The binder covers a surface made largely of β-strands on a single-stranded DNA-binding protein from Crocinitomicaceae. Hydrophobic side chains lie across this patch, with charged ones among them.

Target sequence: MRIQQMNHVNLIGQMSSEPTFVEAGGKKIARFSLSTKETYLDEEGNTKDTKNWHSITAWGRWVPILEQLGTKGQALAIEGRLKSRFYNTNGKRQSFTEIEINDLVIL

Starting binder, a minibinder of 80 residues: ERRLYYIRALYYAAYAYLRRNGMSEESFRELERLYRRHRDDPRASFLDFVRAVKPLLGFSDGIELVDLYAEMSAYLAREQ

Structure prediction before any mutation:
Amino acid sequence: MRIQQMNHVNLIGQMSSEPTFVEAGGKKIARFSLSTKETYLDEEGNTKDTKNWHSITAWGRWVPILEQLGTKGQALAIEGRLKSRFYNTNGKRQSFTEIEINDLVIL
Amino acid sequence: ERRLYYIRALYYAAYAYLRRNGMSEESFRELERLYRRHRDDPRASFLDFVRAVKPLLGFSDGIELVDLYAEMSAYLAREQ
Repeated sequence: MRIQQMNHVNLIGQMSSEPTFVEAGGKKIARFSLSTKETYLDEEGNTKDTKNWHSITAWGRWVPILEQLGTKGQALAIEGRLKSRFYNTNGKRQSFTEIEINDLVIL
Repeated sequence: ERRLYYIRALYYAAYAYLRRNGMSEESFRELERLYRRHRDDPRASFLDFVRAVKPLLGFSDGIELVDLYAEMSAYLAREQ
């Protein structure tokens, strides 16, 4: 039963972009895309793959790790939570969903 | 529960990895021990198990494990 677990994400996949680093309020933030592969059988029994891409945000102790070891293609496992981020572009308010890392394992 | 599904998928992926790469019987026994410990401890997270399994893979790149995880997840979904 998961009634008390409101917002928890686990992913295992590969970095699909180089990490970028931004400073905000004196703290460094790392951002990158992570792809995950989903394998399934089609109606004819053939193995098929599909990919999903996820926006990842990390800070704190994860930033130096990503600076040293993060690169496109790097296999990772992550634990985090979904988070909405808002920004203005040309006077329009926009939002997107990102995953804020709580834990990370370099594979 | 979903945690147990993910831990099983990783166990099967690691098992397949060890098999494909001709790893020792001791590696298989250690994997089994780690699986049981993480399966049976409700406080153990998926990443706790990933971290525990990683040394069994040696210095091999983790892409093979990620690919095997995807395959084993599909297999388990089909068997469930």

The binder's third helix rests on the target's Asn10, Ala77 to Glu79 and Asp103 to Leu107. Its fourth runs past the target's Ile12 to Gln14, Lys37, Thr39 and Leu41. Each candidate makes substitutions in the parent, the best binder so far, and is compared with it. All structures and outcomes here are model predictions, untested by experiment.

## Candidate 1

The Phe46→Thr/Ser60→Glu variant is predicted to lose much of its affinity. In the parent, Phe46 on the third helix lies against the target's Asn10, while Ser60, in a loop, grazes the target's Leu107. Threonine offers far less packing surface, but the variant has no reliable placement to test that explanation.

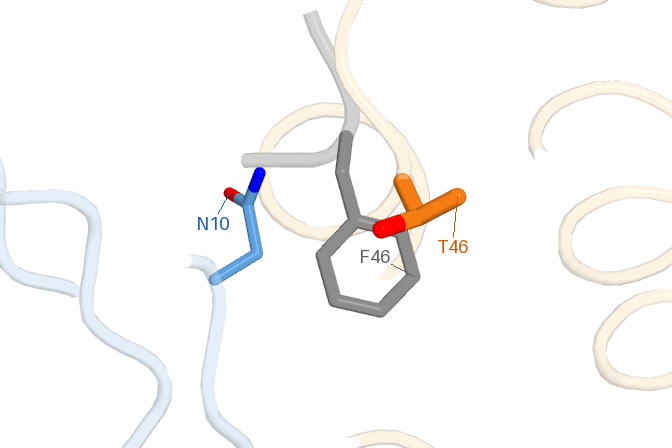
Phe46→Thr beside target Asn10, overlaid on the parent's pose, with the old side chain gray, the new one orange and target residues blue. Throughout, dashed lines are the polar contacts of just the one model drawn; the text follows the consensus of the predictions, so the two can differ.

## Candidate 2

After Leu47→Tyr/Arg51→Trp/Val66→Glu, the binder is expected to show a large loss in affinity. Leu47 normally nestles between the target's Ala77–Glu79 and Asp103–Val105 stretches, Arg51 forms a salt bridge with target Asp103, and Val66 covers target Ile12 and Gly13. Crowding, the missing positive charge or an acid against hydrophobic surface could each explain why no clear binding mode emerges.

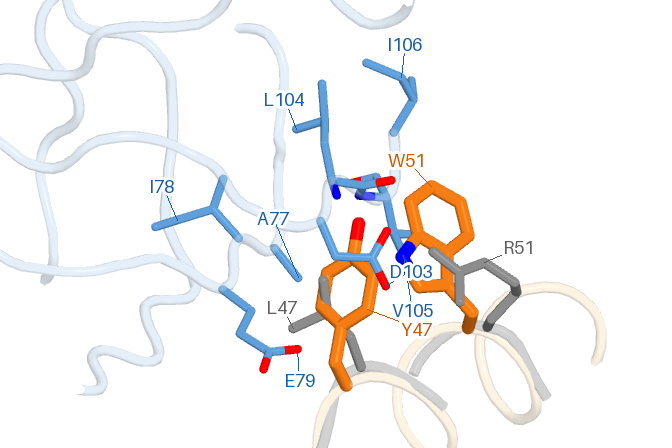
Leu47→Tyr/Arg51→Trp overlaid on the parent's pose, near target Ala77–Glu79 and Asp103–Ile106.

## Candidate 3

In the modelled complex, Ser60→Gln/Leu65→Ala/Glu71→Asp binds far less favorably than the parent. Ala65 and the binder's Lys54 now contact target Leu107, but positions 60 and 71 lose their light touches on the target. The binder's Val50 also leaves target Ala77 and Leu107, and its Val66 leaves target Ile12, suggesting that peripheral changes can loosen central packing.

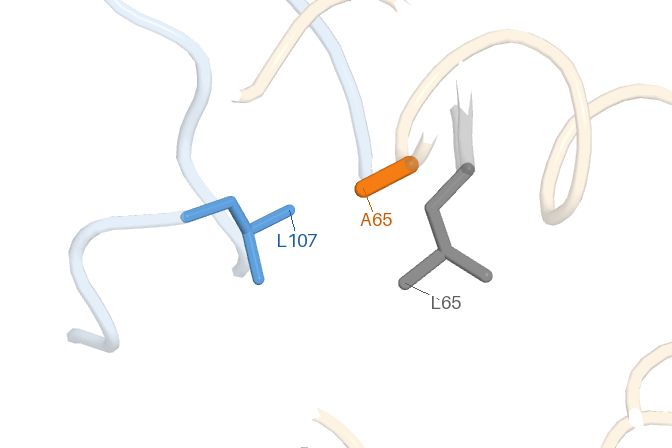
Leu65→Ala beside target Leu107.

## Candidate 4

The predicted outcome of Arg2→Glu/Arg51→Lys/Ala70→Gly is a large loss of binding, with the binder's position left uncertain. Arg2 has no lasting target contact. Lysine keeps the charge at 51 but may not match arginine's ability to engage both target Asp103 and the Leu104 backbone. Glycine removes the methyl group resting on target Lys37.

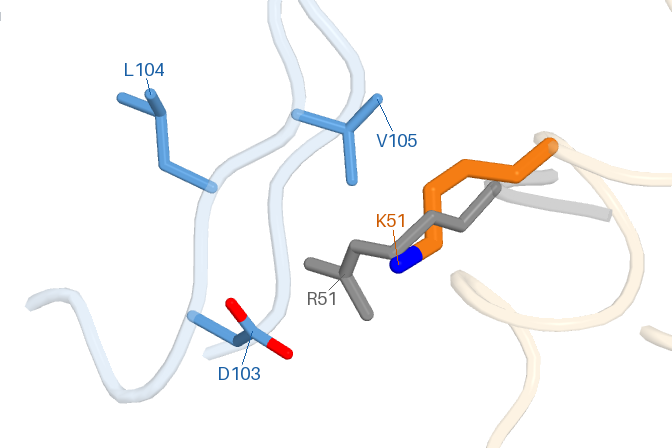
Arg51→Lys near target Asp103, Leu104 and Val105.

## Candidate 5

Here's the deal with Lys54→Phe/Ile63→Tyr/Arg78→Met: it is predicted to bind much worse. Phenylalanine's side chain cannot make Lys54's hydrogen bond to the target's Ile106 backbone. Ile63 and Arg78 normally lean on target Gln14 and Leu41, and without a dependable model the three effects cannot be separated.

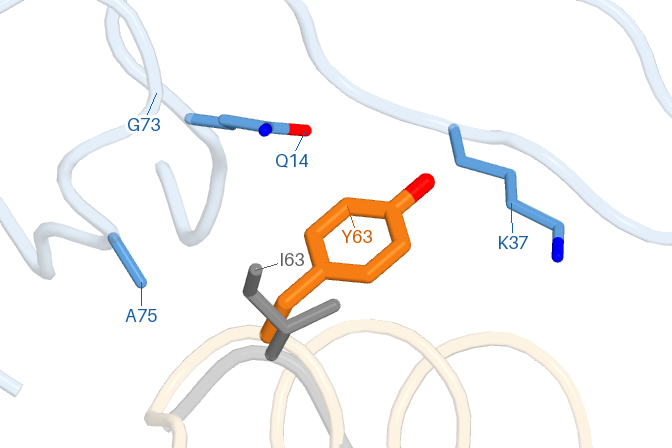
Ile63→Tyr near target Gln14, Lys37, Gly73 and Ala75.

## Candidate 6

The short version for Arg51→Phe/Tyr69→Val/Arg78→Gln: much weaker predicted binding, and no settled orientation. Phenylalanine cannot pair with target Asp103, valine has less reach toward target Ile12 than tyrosine, and glutamine shortens the side chain meeting target Leu41. Any of these could contribute.

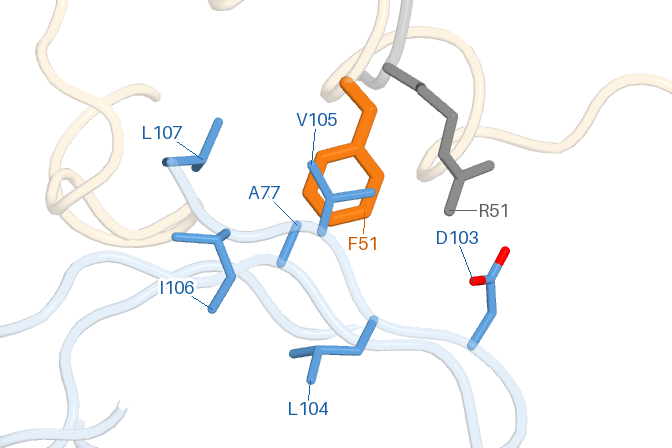
Arg51→Phe overlaid on the parent's pose, near target Ala77 and Asp103–Leu107.

## Candidate 7

The Phe46→Ala/Ala70→Arg variant suffers a steep drop in predicted affinity and cannot be placed reliably. Alanine removes the ring covering target Asn10. Arginine puts a long, positive side chain where a methyl group meets target Lys37, plausibly adding both crowding and repulsion.

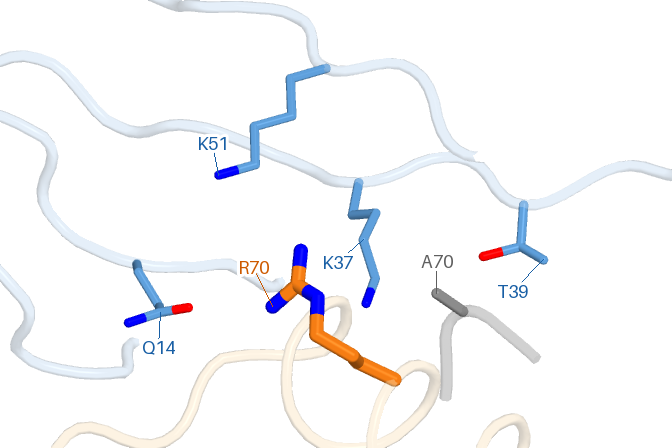
Phe46→Ala is not shown here, while Ala70→Arg is overlaid on the parent's pose near target Gln14, Lys37, Thr39 and Lys51.

## Candidate 8

After Leu47→Ile/Asp67→Glu/Tyr69→Glu, the binder is expected to fall far below the parent in affinity. Isoleucine branches close to the backbone, which may suit the site beside target Ala77 and Val105 poorly. Glu67 lengthens the acid that pairs with target Lys37, and Glu69 replaces a ring on target Ile12 with a charge. No trustworthy complex emerges to distinguish them.

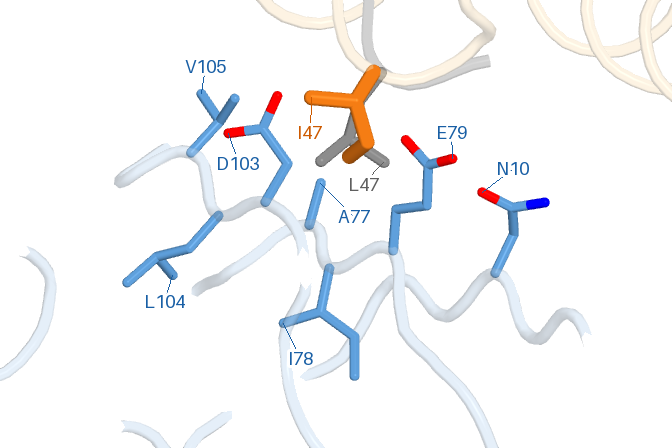
Leu47→Ile near target Asn10, Ala77–Glu79 and Asp103–Val105.

## Candidate 9

In the modelled complex, Phe46→Tyr/Ala70→Met binds far less favorably, with no well-defined position. Tyrosine adds a hydroxyl to the ring by target Asn10, and methionine needs much more room than alanine against target Lys37. Methionine is neutral, so repulsion alone cannot explain the losses involving position 70.

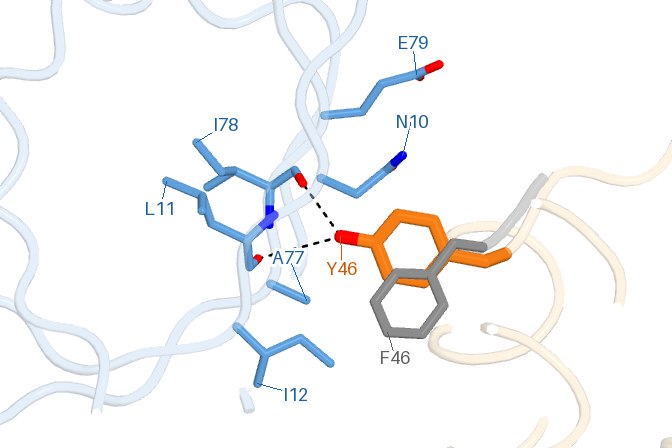
Phe46→Tyr near target Asn10–Ile12 and Ala77–Glu79.

## Candidate 10

The predicted outcome of Leu47→Met/Asp67→Ser is no real change in binding, so the parent stays. Flexible, hydrophobic methionine reproduces leucine's contacts with both target stretches. Ser67 gives up the salt bridge to target Lys37, suggesting that it is dispensable, at least alongside Met47. Contact with target Leu107 passes from the binder's Val50 to its Leu65.

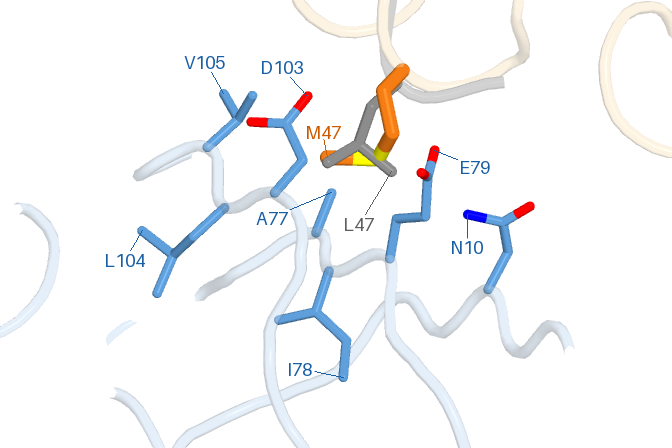
Leu47→Met among target Asn10, Ala77–Glu79 and Asp103–Val105.

## Candidate 11

Here's the deal with Tyr12→Glu/Leu47→Met/Ile63→Pro: it is predicted to bind better, and becomes the parent. Met47 again keeps leucine's contacts, although the binder's Val50 leaves target Leu107. Pro63 meets target Ala75, whereas isoleucine met Gln14, and proline's rigid ring may suit this spot early in the fourth helix. The binder's position 12 has no steady target contact before or after. No single substitution can take the credit.

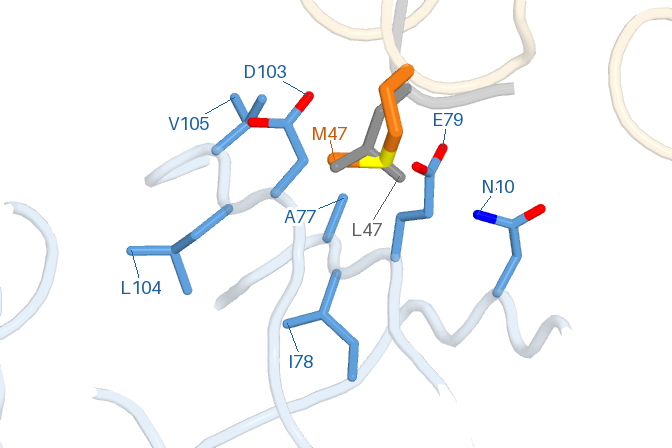
Leu47→Met with target Asn10, Ala77–Glu79 and Asp103–Val105.

## Candidate 12

The short version for Met47→Tyr/Ala70→Ile/Arg78→Lys: far weaker predicted binding, without a credible placement. A rigid ring may not fit where methionine lies between the target's strands, and isoleucine may crowd target Lys37. Lysine looks a milder change against target Leu41, though its effect is not isolated.

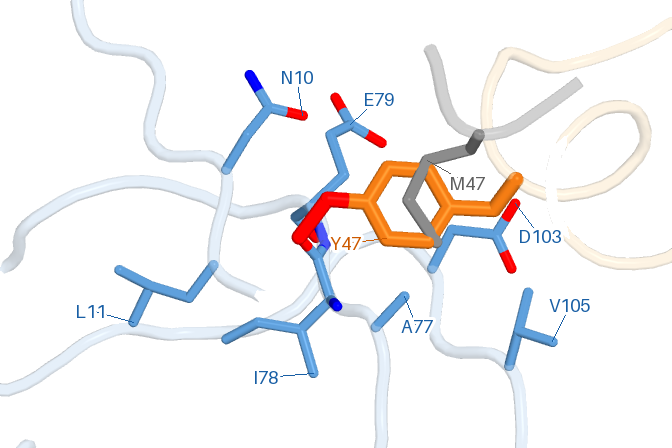
Met47→Tyr near target Asn10, Ala77–Glu79, Asp103 and Val105.

## Candidate 13

The Asn21→His/Ser60→Arg variant loses a great deal of predicted affinity. Neither position, one in the first helix and one in the loop, touches the target consistently before or after. The contacts do not explain this result, though an effect on the binder's own shape is possible.

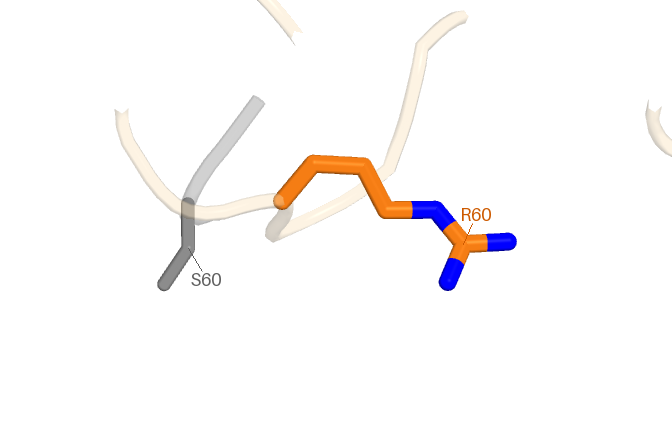
Ser60→Arg, with no target residue close enough to be drawn.

## Candidate 14

After Tyr6→Leu/Ala74→Gly, the binder is expected to show a gain in affinity, and both substitutions are carried forward. Leu6, on the first helix, packs against target Asn10, which tyrosine only brushed. Gly74 keeps just a faint contact with target Thr39, where alanine packed. Closer packing at Asn10 is a plausible source of the gain, but neither change is tested alone.

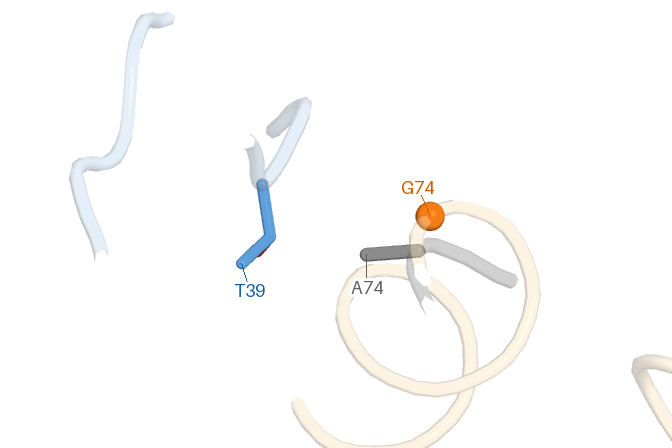
Ala74→Gly beside target Thr39.

## Candidate 15

In the modelled complex, Phe46→Tyr/Phe59→Tyr/Leu65→Lys binds far less favorably and finds no firm position. The parent's Phe46 covers target Asn10 and Ile12, where a hydroxyl may be hard to accommodate. The other two substitutions add polarity to side chains that skim the target's hydrophobic Leu107.

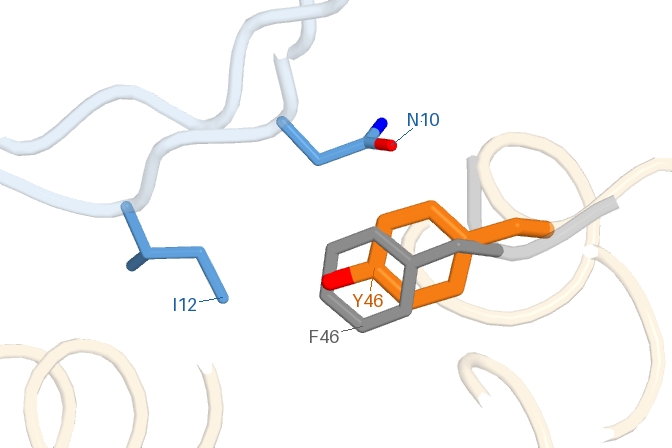
Phe46→Tyr beside target Asn10 and Ile12.

## Candidate 16

The predicted outcome of Phe46→Trp/Phe59→Val/Arg78→Leu is essentially unchanged binding, and the parent is kept. Trp46 still covers target Asn10 and Ile12, so size alone seems unlikely to explain the tyrosine results. Val59 still skims target Leu107, and Leu78 packs on target Leu41 without needing a charge. The binder's Arg2 gains a hydrogen bond to the target's His8 backbone, while its Met47 and Arg51 lose their contacts with target Leu104.

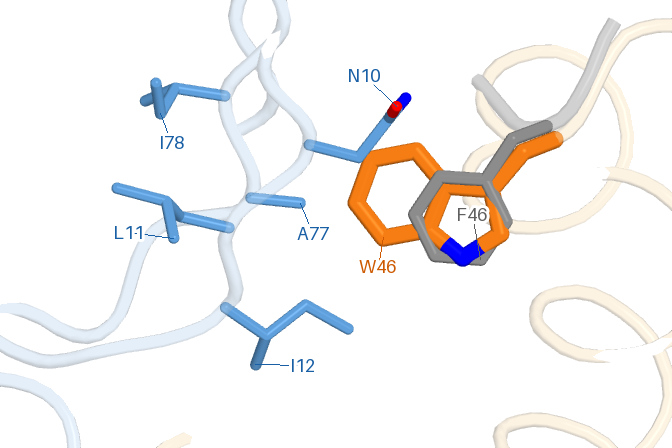
Phe46→Trp near target Asn10–Ile12, Ala77 and Ile78.

## Candidate 17

Here's the deal with Ser60→Phe/Asp67→Glu: it is predicted to bind much worse. Glu67 preserves the salt bridge to target Lys37, and Phe60, like serine, has no steady target contact. The binder's Pro63 slips off target Ala75, but that only partly explains so large a drop. Every candidate replacing Ser60 fares badly, hinting that the loop needs this small residue.

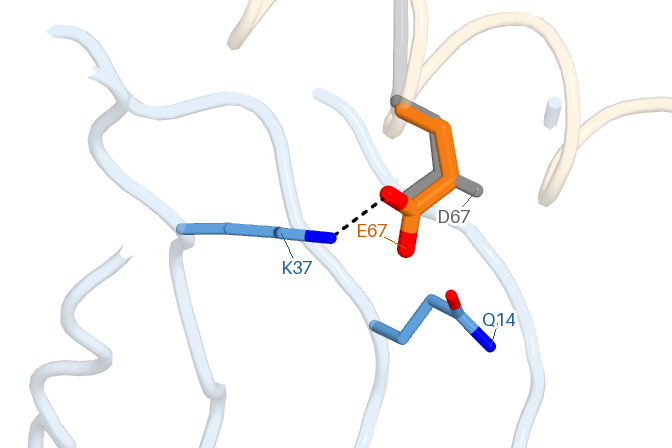
Asp67→Glu near target Gln14 and Lys37.

## What the target wants

The best design is candidate 14, which carries Tyr6→Leu/Tyr12→Glu/Leu47→Met/Ile63→Pro/Ala74→Gly. It is predicted to bind far better than the starting binder, with a confidently modelled interface.

Final binder: ERRLYLIRALYEAAYAYLRRNGMSEESFRELERLYRRHRDDPRASFMDFVRAVKPLLGFSDGPELVDLYAEMSGYLAREQ

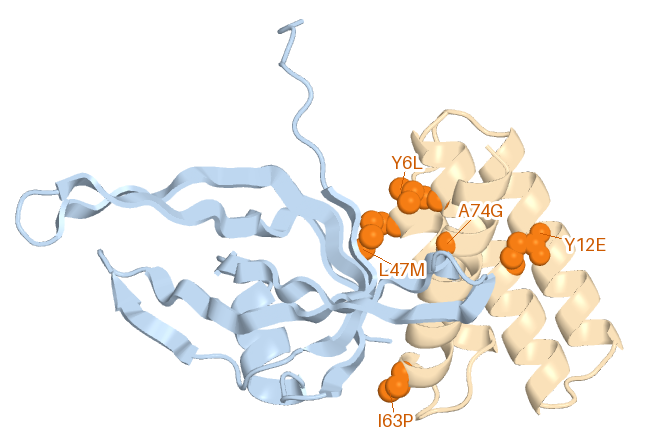
The whole final complex, with the target pale blue, the binder pale orange and side chains that differ from the start as orange spheres.

Because substitutions always come in groups, these preferences are inferences. On the binder's third helix, the predictions favor phenylalanine or tryptophan at 46 over target Asn10 and Ile12, and methionine or leucine at 47 between the target's Ala77–Glu79 and Asp103–Val105 stretches. They favor keeping Val50 on target Ala77 and Val105, Arg51 paired with target Asp103, and Lys54 reaching the target's Ile106 backbone. From the first helix, Leu6 adds packing on target Asn10.

On the fourth helix, they favor compact Pro63 by target Gln14 and Ala75, hydrophobic Val66 and Tyr69 over target Ile12, and alanine at 70 against target Lys37. Position 67 accepts aspartate or serine, 74 accepts glycine, and 78 accepts arginine or leucine against target Leu41.

The predictions argue against small residues or tyrosine at 46, tyrosine or isoleucine at 47, acids at 66, 67 (in the form of glutamate) or 69, and replacing Arg51 or Ala70. They also favor leaving Ser60 alone, even though it makes almost no contact with the target.